Design review of a minibinder against bacterial ribosome maturation factor RimM

Target, RimM: MELLIAGKVLGSHNLKGEVKVISDLDNIEVLVGNKVILELADSQQKLLTIKKIEHLVANKWIFSFEEIKNKQDTIEIRNANIKVRRDIVGIGEDEYLVSDMIGFKVYDVKGDEYLGEITEIMDTAAHDIYVIESEEFETMIPDVDVFIKNIDFENRKMLVDTIEGMKESKVKK

Starting binder: SRRERINEEFLRFAEELIERVRRENPGISEAMIRLLELRAHRIIRRYPEATLEEYKAKFEEFVRERQ

Backbone model:
Amino acid sequence: MELLIAGKVLGSHNLKGEVKVISDLDNIEVLVGNKVILELADSQQKLLTIKKIEHLVANKWIFSFEEIKNKQDTIEIRNANIKVRRDIVGIGEDEYLVSDMIGFKVYDVKGDEYLGEITEIMDTAAHDIYVIESEEFETMIPDVDVFIKNIDFENRKMLVDTIEGMKESKVKK
Amino acid sequence: SRRERINEEFLRFAEELIERVRRENPGISEAMIRLLELRAHRIIRRYPEATLEEYKAKFEEFVRERQ
């Protein structure tokens, strides 16, 4: 997957979770509605959904994300790079970013246990749900920060923190 | 289809029950709420030919076990 940096989060803009972003992309507003990759200052990556983009001045913009609801939430994404697939810059719709996650190798933070590969991503009203399968187990994990700790798009790996009820044996009912 | 309507009705039921659990348990963690939401989808996936009443019963049992 070839990625480019579409912009960089400078910091909070207001108490409602909007952030200031620097970007030289003239057409950056076409990205509204897309899931994009935020590469955090510690190099961890996560998916966020752009809700709104407003031009501020020159190459500075105001972004809001569906997942970032207040000023406290913006602390984590300060100085993050906003990365997108190179292919979508002219089109503004990324239909393939999530489907390309099929086959990512998934590990539990608890002891680095290998859970299997993503075989399906279920779109629900609340959150996406990752279905991870190995020979013995099926693990279903909601796409929320308490469970999804890192998504390494370059190496096609996902790091998760599971709780009881997520991993189930495939053997017998 | 009939199956789709059963699943949609069950998911509405599950959403309403989860909202009630949240109201009755103000200290409930968001992680637990996400687990309840996940469970509804897992029930559909695991029992693709079950009736609406079977889905509701399985989900209610799971919720009771977590209280």

All structures and binding effects described here are predicted by computation, and none is measured in a laboratory.

Step 1. After the replacement of R with P at binder position 42, the binder is predicted to bind more loosely than the template (the best design so far, here the starting one). R42, in helix 2, hydrogen-bonds to the backbone of target E138, G165 and M166, forms salt bridges with E138 and E168, and lies against M140 and E168. The variant cannot be placed reliably on the target. Proline presumably both gives up this network and disturbs the helix.

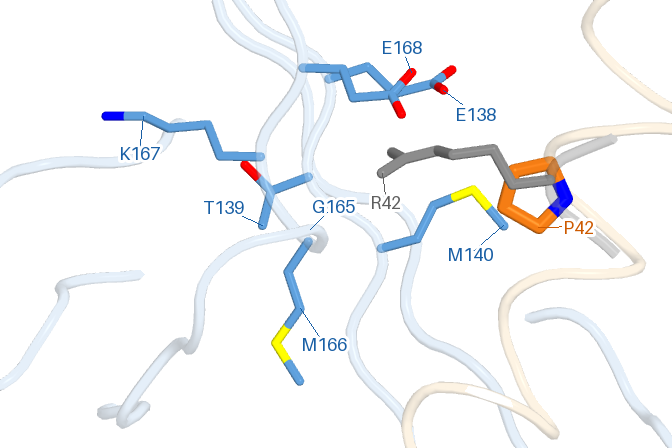
R (gray) to P (orange) at position 42, with the variant laid onto the template's pose and target residues, including E138, M140 and E168, in blue. Dashes in these pictures mark polar contacts in a single prediction; the text counts only contacts that most of the models share.

Step 2. The predicted affinity conferred by L to M at position 38 exceeds that of the template. Both side chains reach from helix 2 to the same hydrophobic patch, target I129, M140, P142 and M166. New contacts appear nearby: binder A31 meets target V146, binder R34 meets target P142, and binder E37 hydrogen-bonds to target H127. Flexible, unbranched methionine may let the helix settle more comfortably. M38 joins the template.

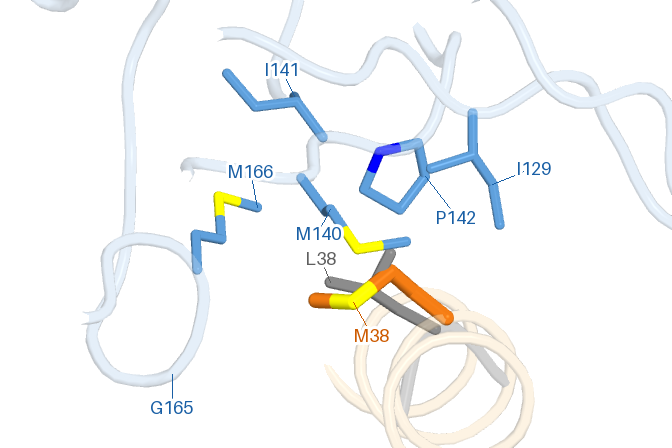
L to M at position 38, with target I129, M140, P142 and M166.

Step 3. Note on R to K at position 39: predicted binding stays about the same. Lysine keeps the salt bridge from helix 2 to target E168, which suggests that either positive side chain serves here. Binder A31 loses touch with target V146 at no evident cost. The template keeps R39.

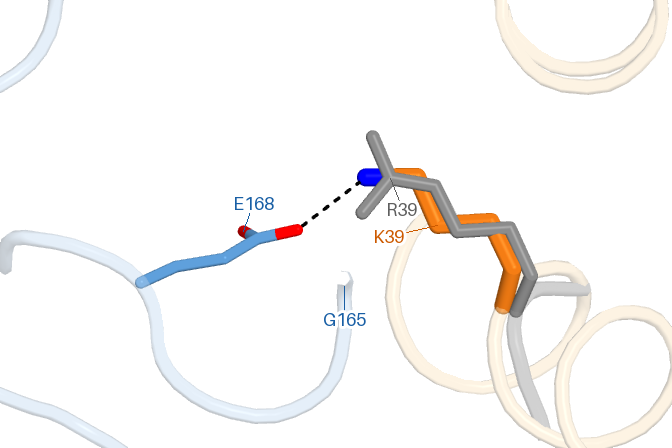
R to K at position 39, with target G165 and E168.

Step 4. Against the template, H to Y at position 41 is expected to win on binding. In the template, this helix 2 histidine rests on target T124 and I129, while tyrosine reaches M122 as well. The larger ring plausibly covers this mostly nonpolar surface better. Elsewhere, binder R34 gains contact with target F147, and binder E37 loses its packing against target H127. Y41 is carried forward with M38.

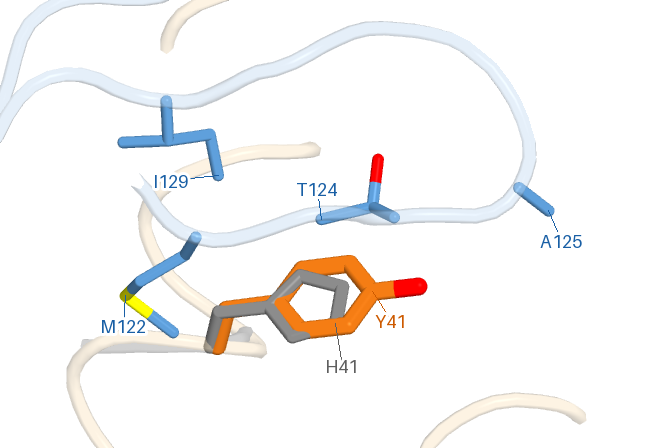
H to Y at position 41, with target M122, T124 and I129.

Step 5. After R to Q at position 42, the binder is predicted to bind more loosely. Glutamine still touches target M140 and E168 and hydrogen-bonds to the backbone of G165 and M166, but the salt bridges and the bond to the E138 backbone disappear. Contacts also shift around binder R34, L35 and E37. The likeliest cost is the missing positive charge between the target's glutamates, and R42 stays.

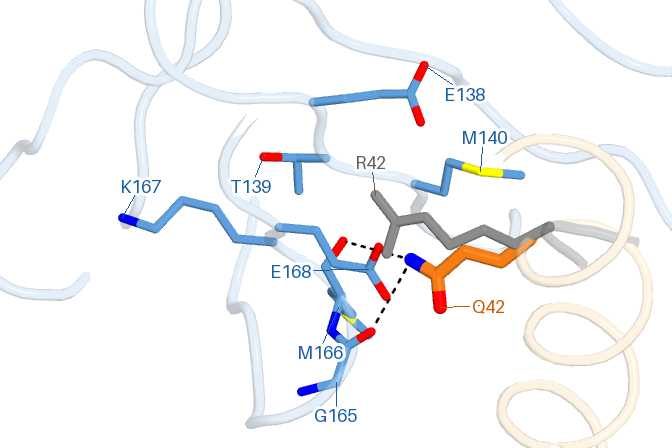
R to Q at position 42, with target E138, G165, M166 and E168.

Step 6. The computed affinity conferred by R to P at position 46 trails that of the template by a wide margin. Arginine forms a salt bridge with target E168, whereas proline makes no lasting contact. Lacking a backbone amide hydrogen, proline may also distort helix 2, which would fit the altered contacts as far back as binder R34 and L35. The template is unchanged.

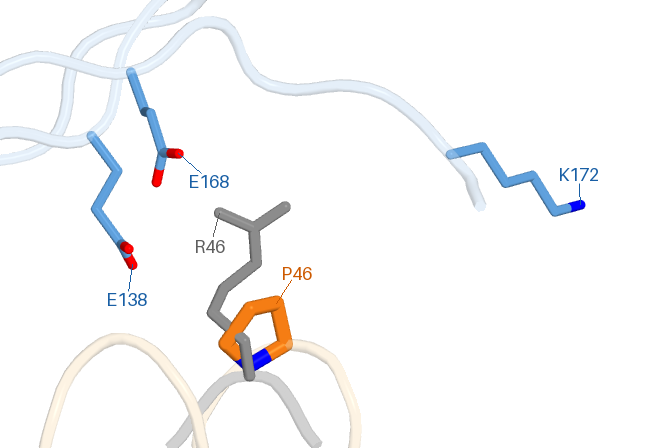
R to P at position 46, with target E138, E168 and K172.

Step 7. Note on R to I at position 22: predicted binding goes up. This position lies in helix 1, and neither side chain keeps any contact with the target, so the contacts do not explain the gain. An effect on the binder's own fold is possible. The template now carries I22, M38 and Y41.

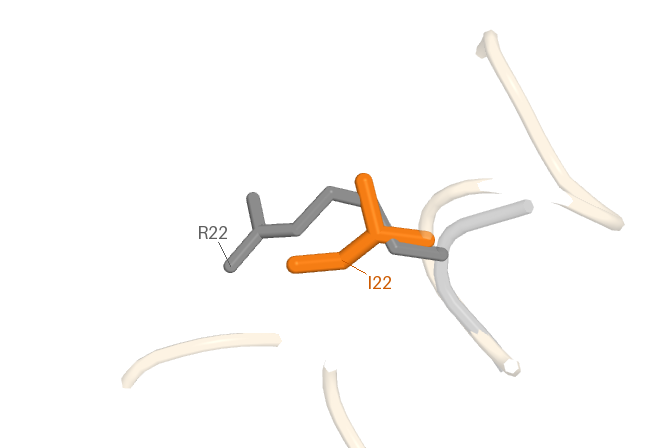
R to I at position 22, with no target residue near enough to draw.

Step 8. Against the updated template, R to Q at position 42 is expected to lose heavily on binding. As in step 5, glutamine keeps target M140 and the backbone bonds to G165 and M166, while giving up the salt bridges and the E138 backbone bond. This time it also leaves E168 altogether. A neutral hydrogen-bonding side chain again seems insufficient at this acidic site, and the template retains arginine.

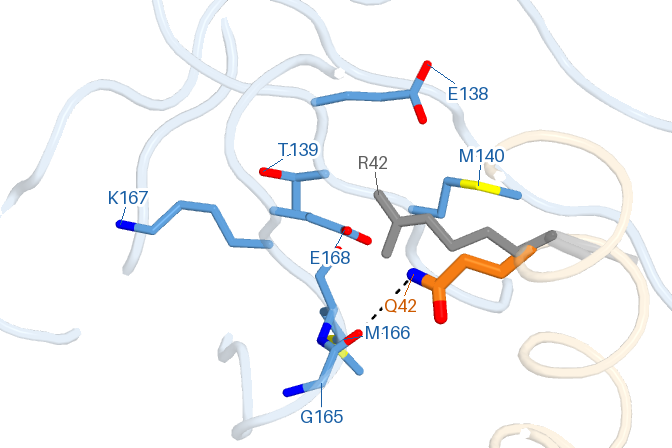
R to Q at position 42, with target E138, M140, G165, M166 and E168.

Step 9. After E to S at position 37, the modelled binder holds the target more loosely. Glutamate hydrogen-bonds from helix 2 to target H127, and serine, probably too short to span the gap, finds no stable partner. A new hydrogen bond from binder R66 to the backbone of target E164 apparently does not compensate. E37 stays.

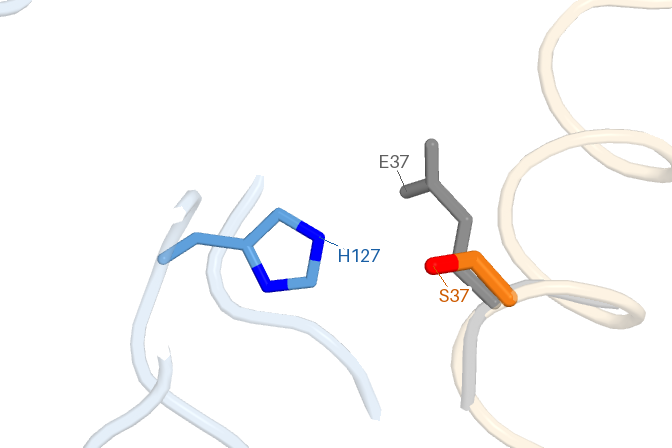
E to S at position 37, with target H127.

Step 10. The predicted affinity conferred by L to A at position 35 falls far below that of the template. Leucine, in helix 2, sits against target I163 and G165, while the alanine variant has no dependable bound arrangement. Its contacts therefore cannot be read, but a methyl group is probably too small to supply the hydrophobic support that leucine gives. L35 remains.

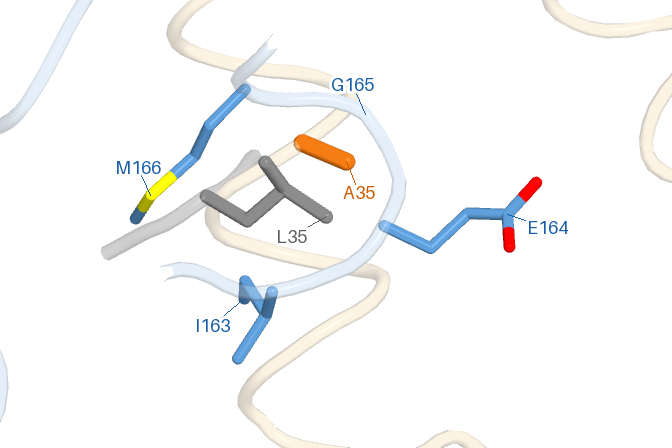
L to A at position 35, with target I163, G165 and M166.

Step 11. Note on R to K at position 45: computed binding roughly stays put. From helix 2, lysine preserves the salt bridges to target E120 and E138 and the packing against V131 and M140, losing only the bridge to E133. A long, positive side chain appears sufficient, with the E133 pairing dispensable. The template keeps R45.

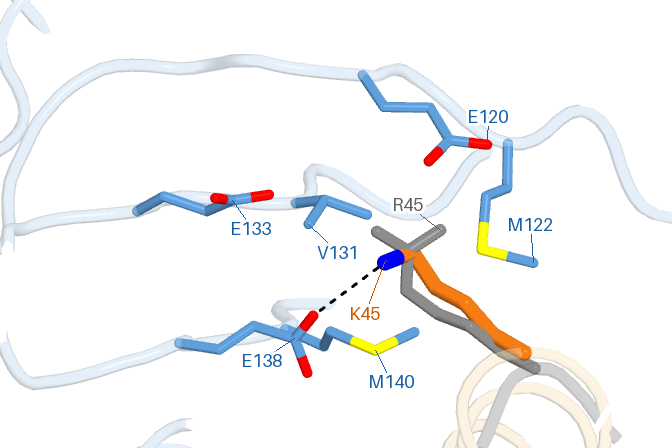
R to K at position 45, with target E120, V131, E133, E138 and M140.

Step 12. Against the template, R to I at position 42 is predicted to lose by a large margin. Of arginine's contacts, isoleucine retains only target M140, since a hydrocarbon side chain can form neither salt bridges nor hydrogen bonds. Among other shifts, binder E37 loses its bond to target H127. Binder R46 picks up target E138, but this seems a poor substitute for the lost network. The replacement is dropped.

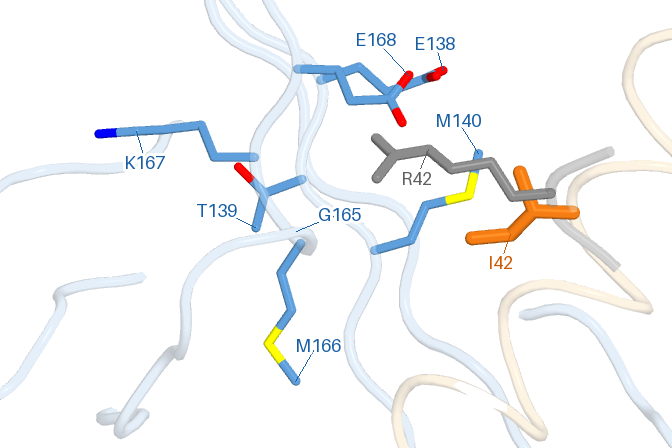
R to I at position 42, with target E138, M140 and E168.

Step 13. After M to I at position 38, the binder is expected to bind much more loosely. Isoleucine touches the same target residues, I129, M140, P142 and M166, but neighbouring contacts rearrange: notably, binder R34 leaves target P142 and V144. Together with step 2, this suggests that shape matters beyond hydrophobicity. Branching next to the backbone may hinder the seating of the helix, and it also favors helix formation less. M38 stays.

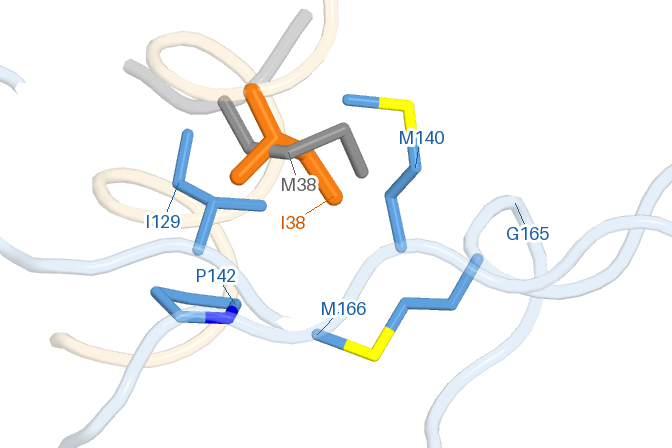
M to I at position 38, with target I129, M140, P142 and M166.

Step 14. The modelled affinity conferred by R to H at position 42 lags far behind that of the template. Histidine lies against target M140 and E168 but makes none of arginine's salt bridges or backbone hydrogen bonds. Being shorter and mostly uncharged at neutral pH, it probably lacks both the reach and the charge for this site. The template is unchanged.

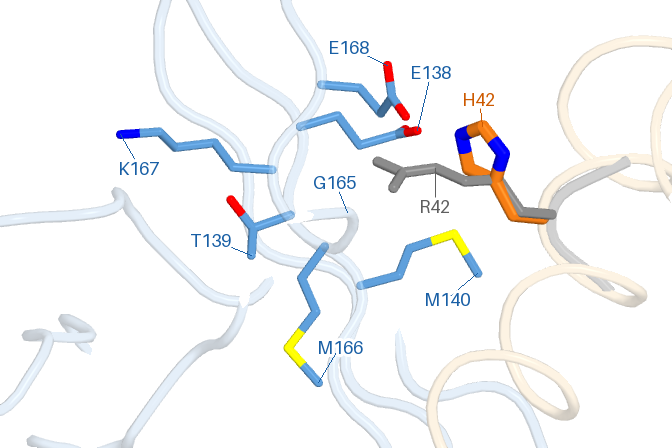
R to H at position 42, with target E138, M140 and E168.

Step 15. Note on E to S at position 30: predicted binding goes down. This helix 2 glutamate only grazes target V146, and serine makes no persistent contact. So faint an interaction hardly explains the loss; glutamate's charge or its greater tendency to form a helix may matter more. E30 is retained.

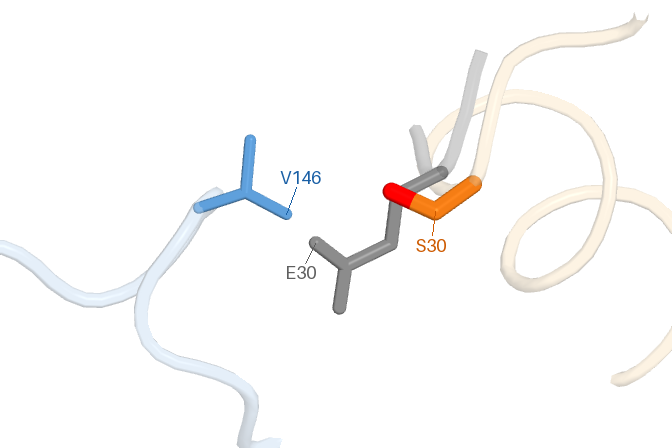
E to S at position 30, with target V146.

Step 16. Against the template, L to H at position 35 loses heavily on predicted binding. Histidine keeps leucine's contacts with target I163 and G165 and adds M166. Meanwhile, binder A31 gains target I163 and binder R34 loses target P142. Read alongside step 10, this suggests that the site needs nonpolar bulk, which a polar ring supplies poorly even when it touches more of the target. L35 stays.

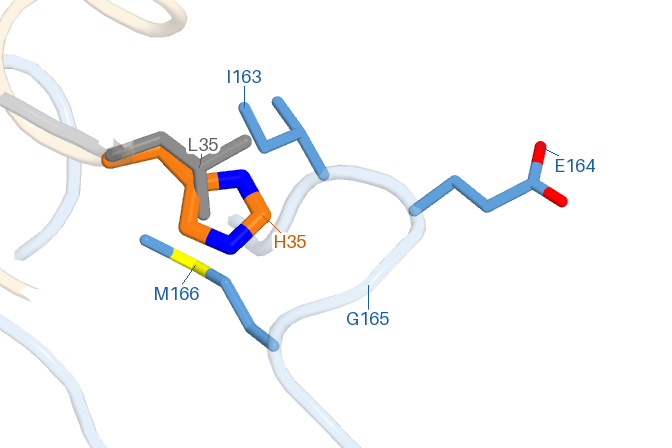
L to H at position 35, with target I163, G165 and M166.

Step 17. After Y to L at position 41, the binder is computed to bind far more loosely. Leucine holds on to target M122 but loses T124 and I129, and binder R34 trades target F147 for H127. Histidine and tyrosine both reach T124 and I129, so a flat aromatic ring probably suits this surface better than a branched aliphatic chain. The template keeps Y41.

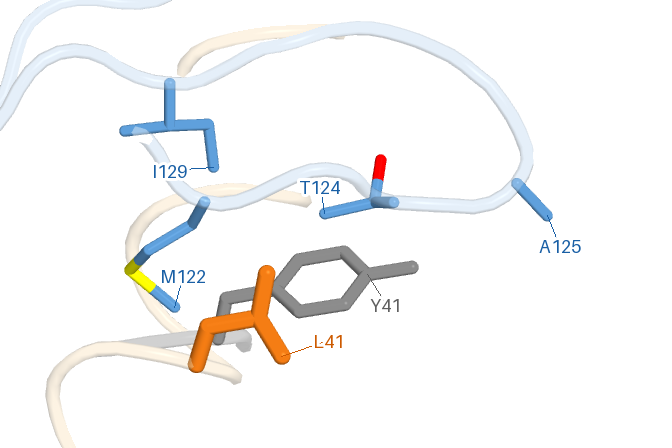
Y to L at position 41, with target M122, T124 and I129.

Step 18. The expected affinity conferred by E to F at position 30 is far lower than that of the template. Phenylalanine leans on target V144 in place of glutamate's glancing contact with V146, and binder R34 again moves from target F147 to H127. The ring may crowd R34, although the loss with serine suggests that glutamate itself also contributes. The replacement is not kept.

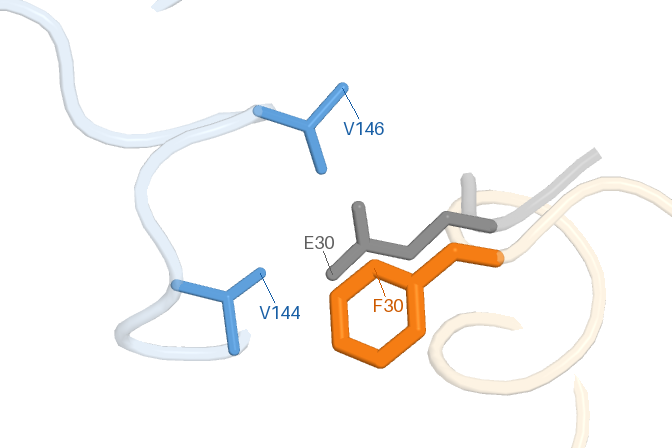
E to F at position 30, with target V144 and V146.

The best design overall is the template reached at step 7, which combines R to I at position 22, L to M at position 38 and H to Y at position 41. It is predicted to bind far better than the starting binder, and its interface is modelled with confidence.

Final binder: SRRERINEEFLRFAEELIERVIRENPGISEAMIRLLEMRAYRIIRRYPEATLEEYKAKFEEFVRERQ

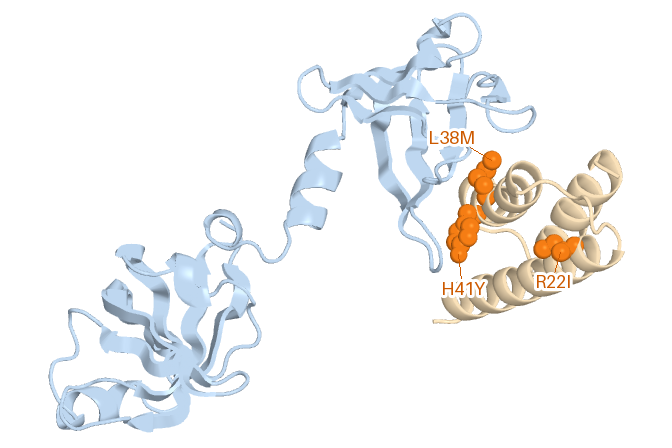
The whole final complex, with the target pale blue, the binder pale orange and the side chains that differ from the start as orange spheres.

The predictions favor a binder whose helix 2 covers RimM's nonpolar surface with side chains of the right shape. Among those tried, these are leucine at position 35 against target I163 and G165, methionine at 38 on target I129, M140, P142 and M166, and tyrosine at 41 across target M122, T124 and I129. Binder A31 and R34 extend the contact to target F147, though no step tests them.

Toward the target's glutamates, the predictions favor positive charge. Position 42 calls for arginine, which bridges target E138 and E168 while hydrogen-bonding to the target backbone, whereas positions 39 and 45 accept arginine or lysine. Glutamate is preferred at 37, where it bonds to target H127. Glutamate at 30 and isoleucine at 22 are also favored, for reasons the contacts leave open.

The predictions argue against proline in helix 2, uncharged residues at 42, alanine or histidine at 35, isoleucine at 38, leucine at 41, serine at 30 or 37, and phenylalanine at 30. Keeping or adding contacts is not enough on this target, where the shape and polarity of each side chain appear to matter as well.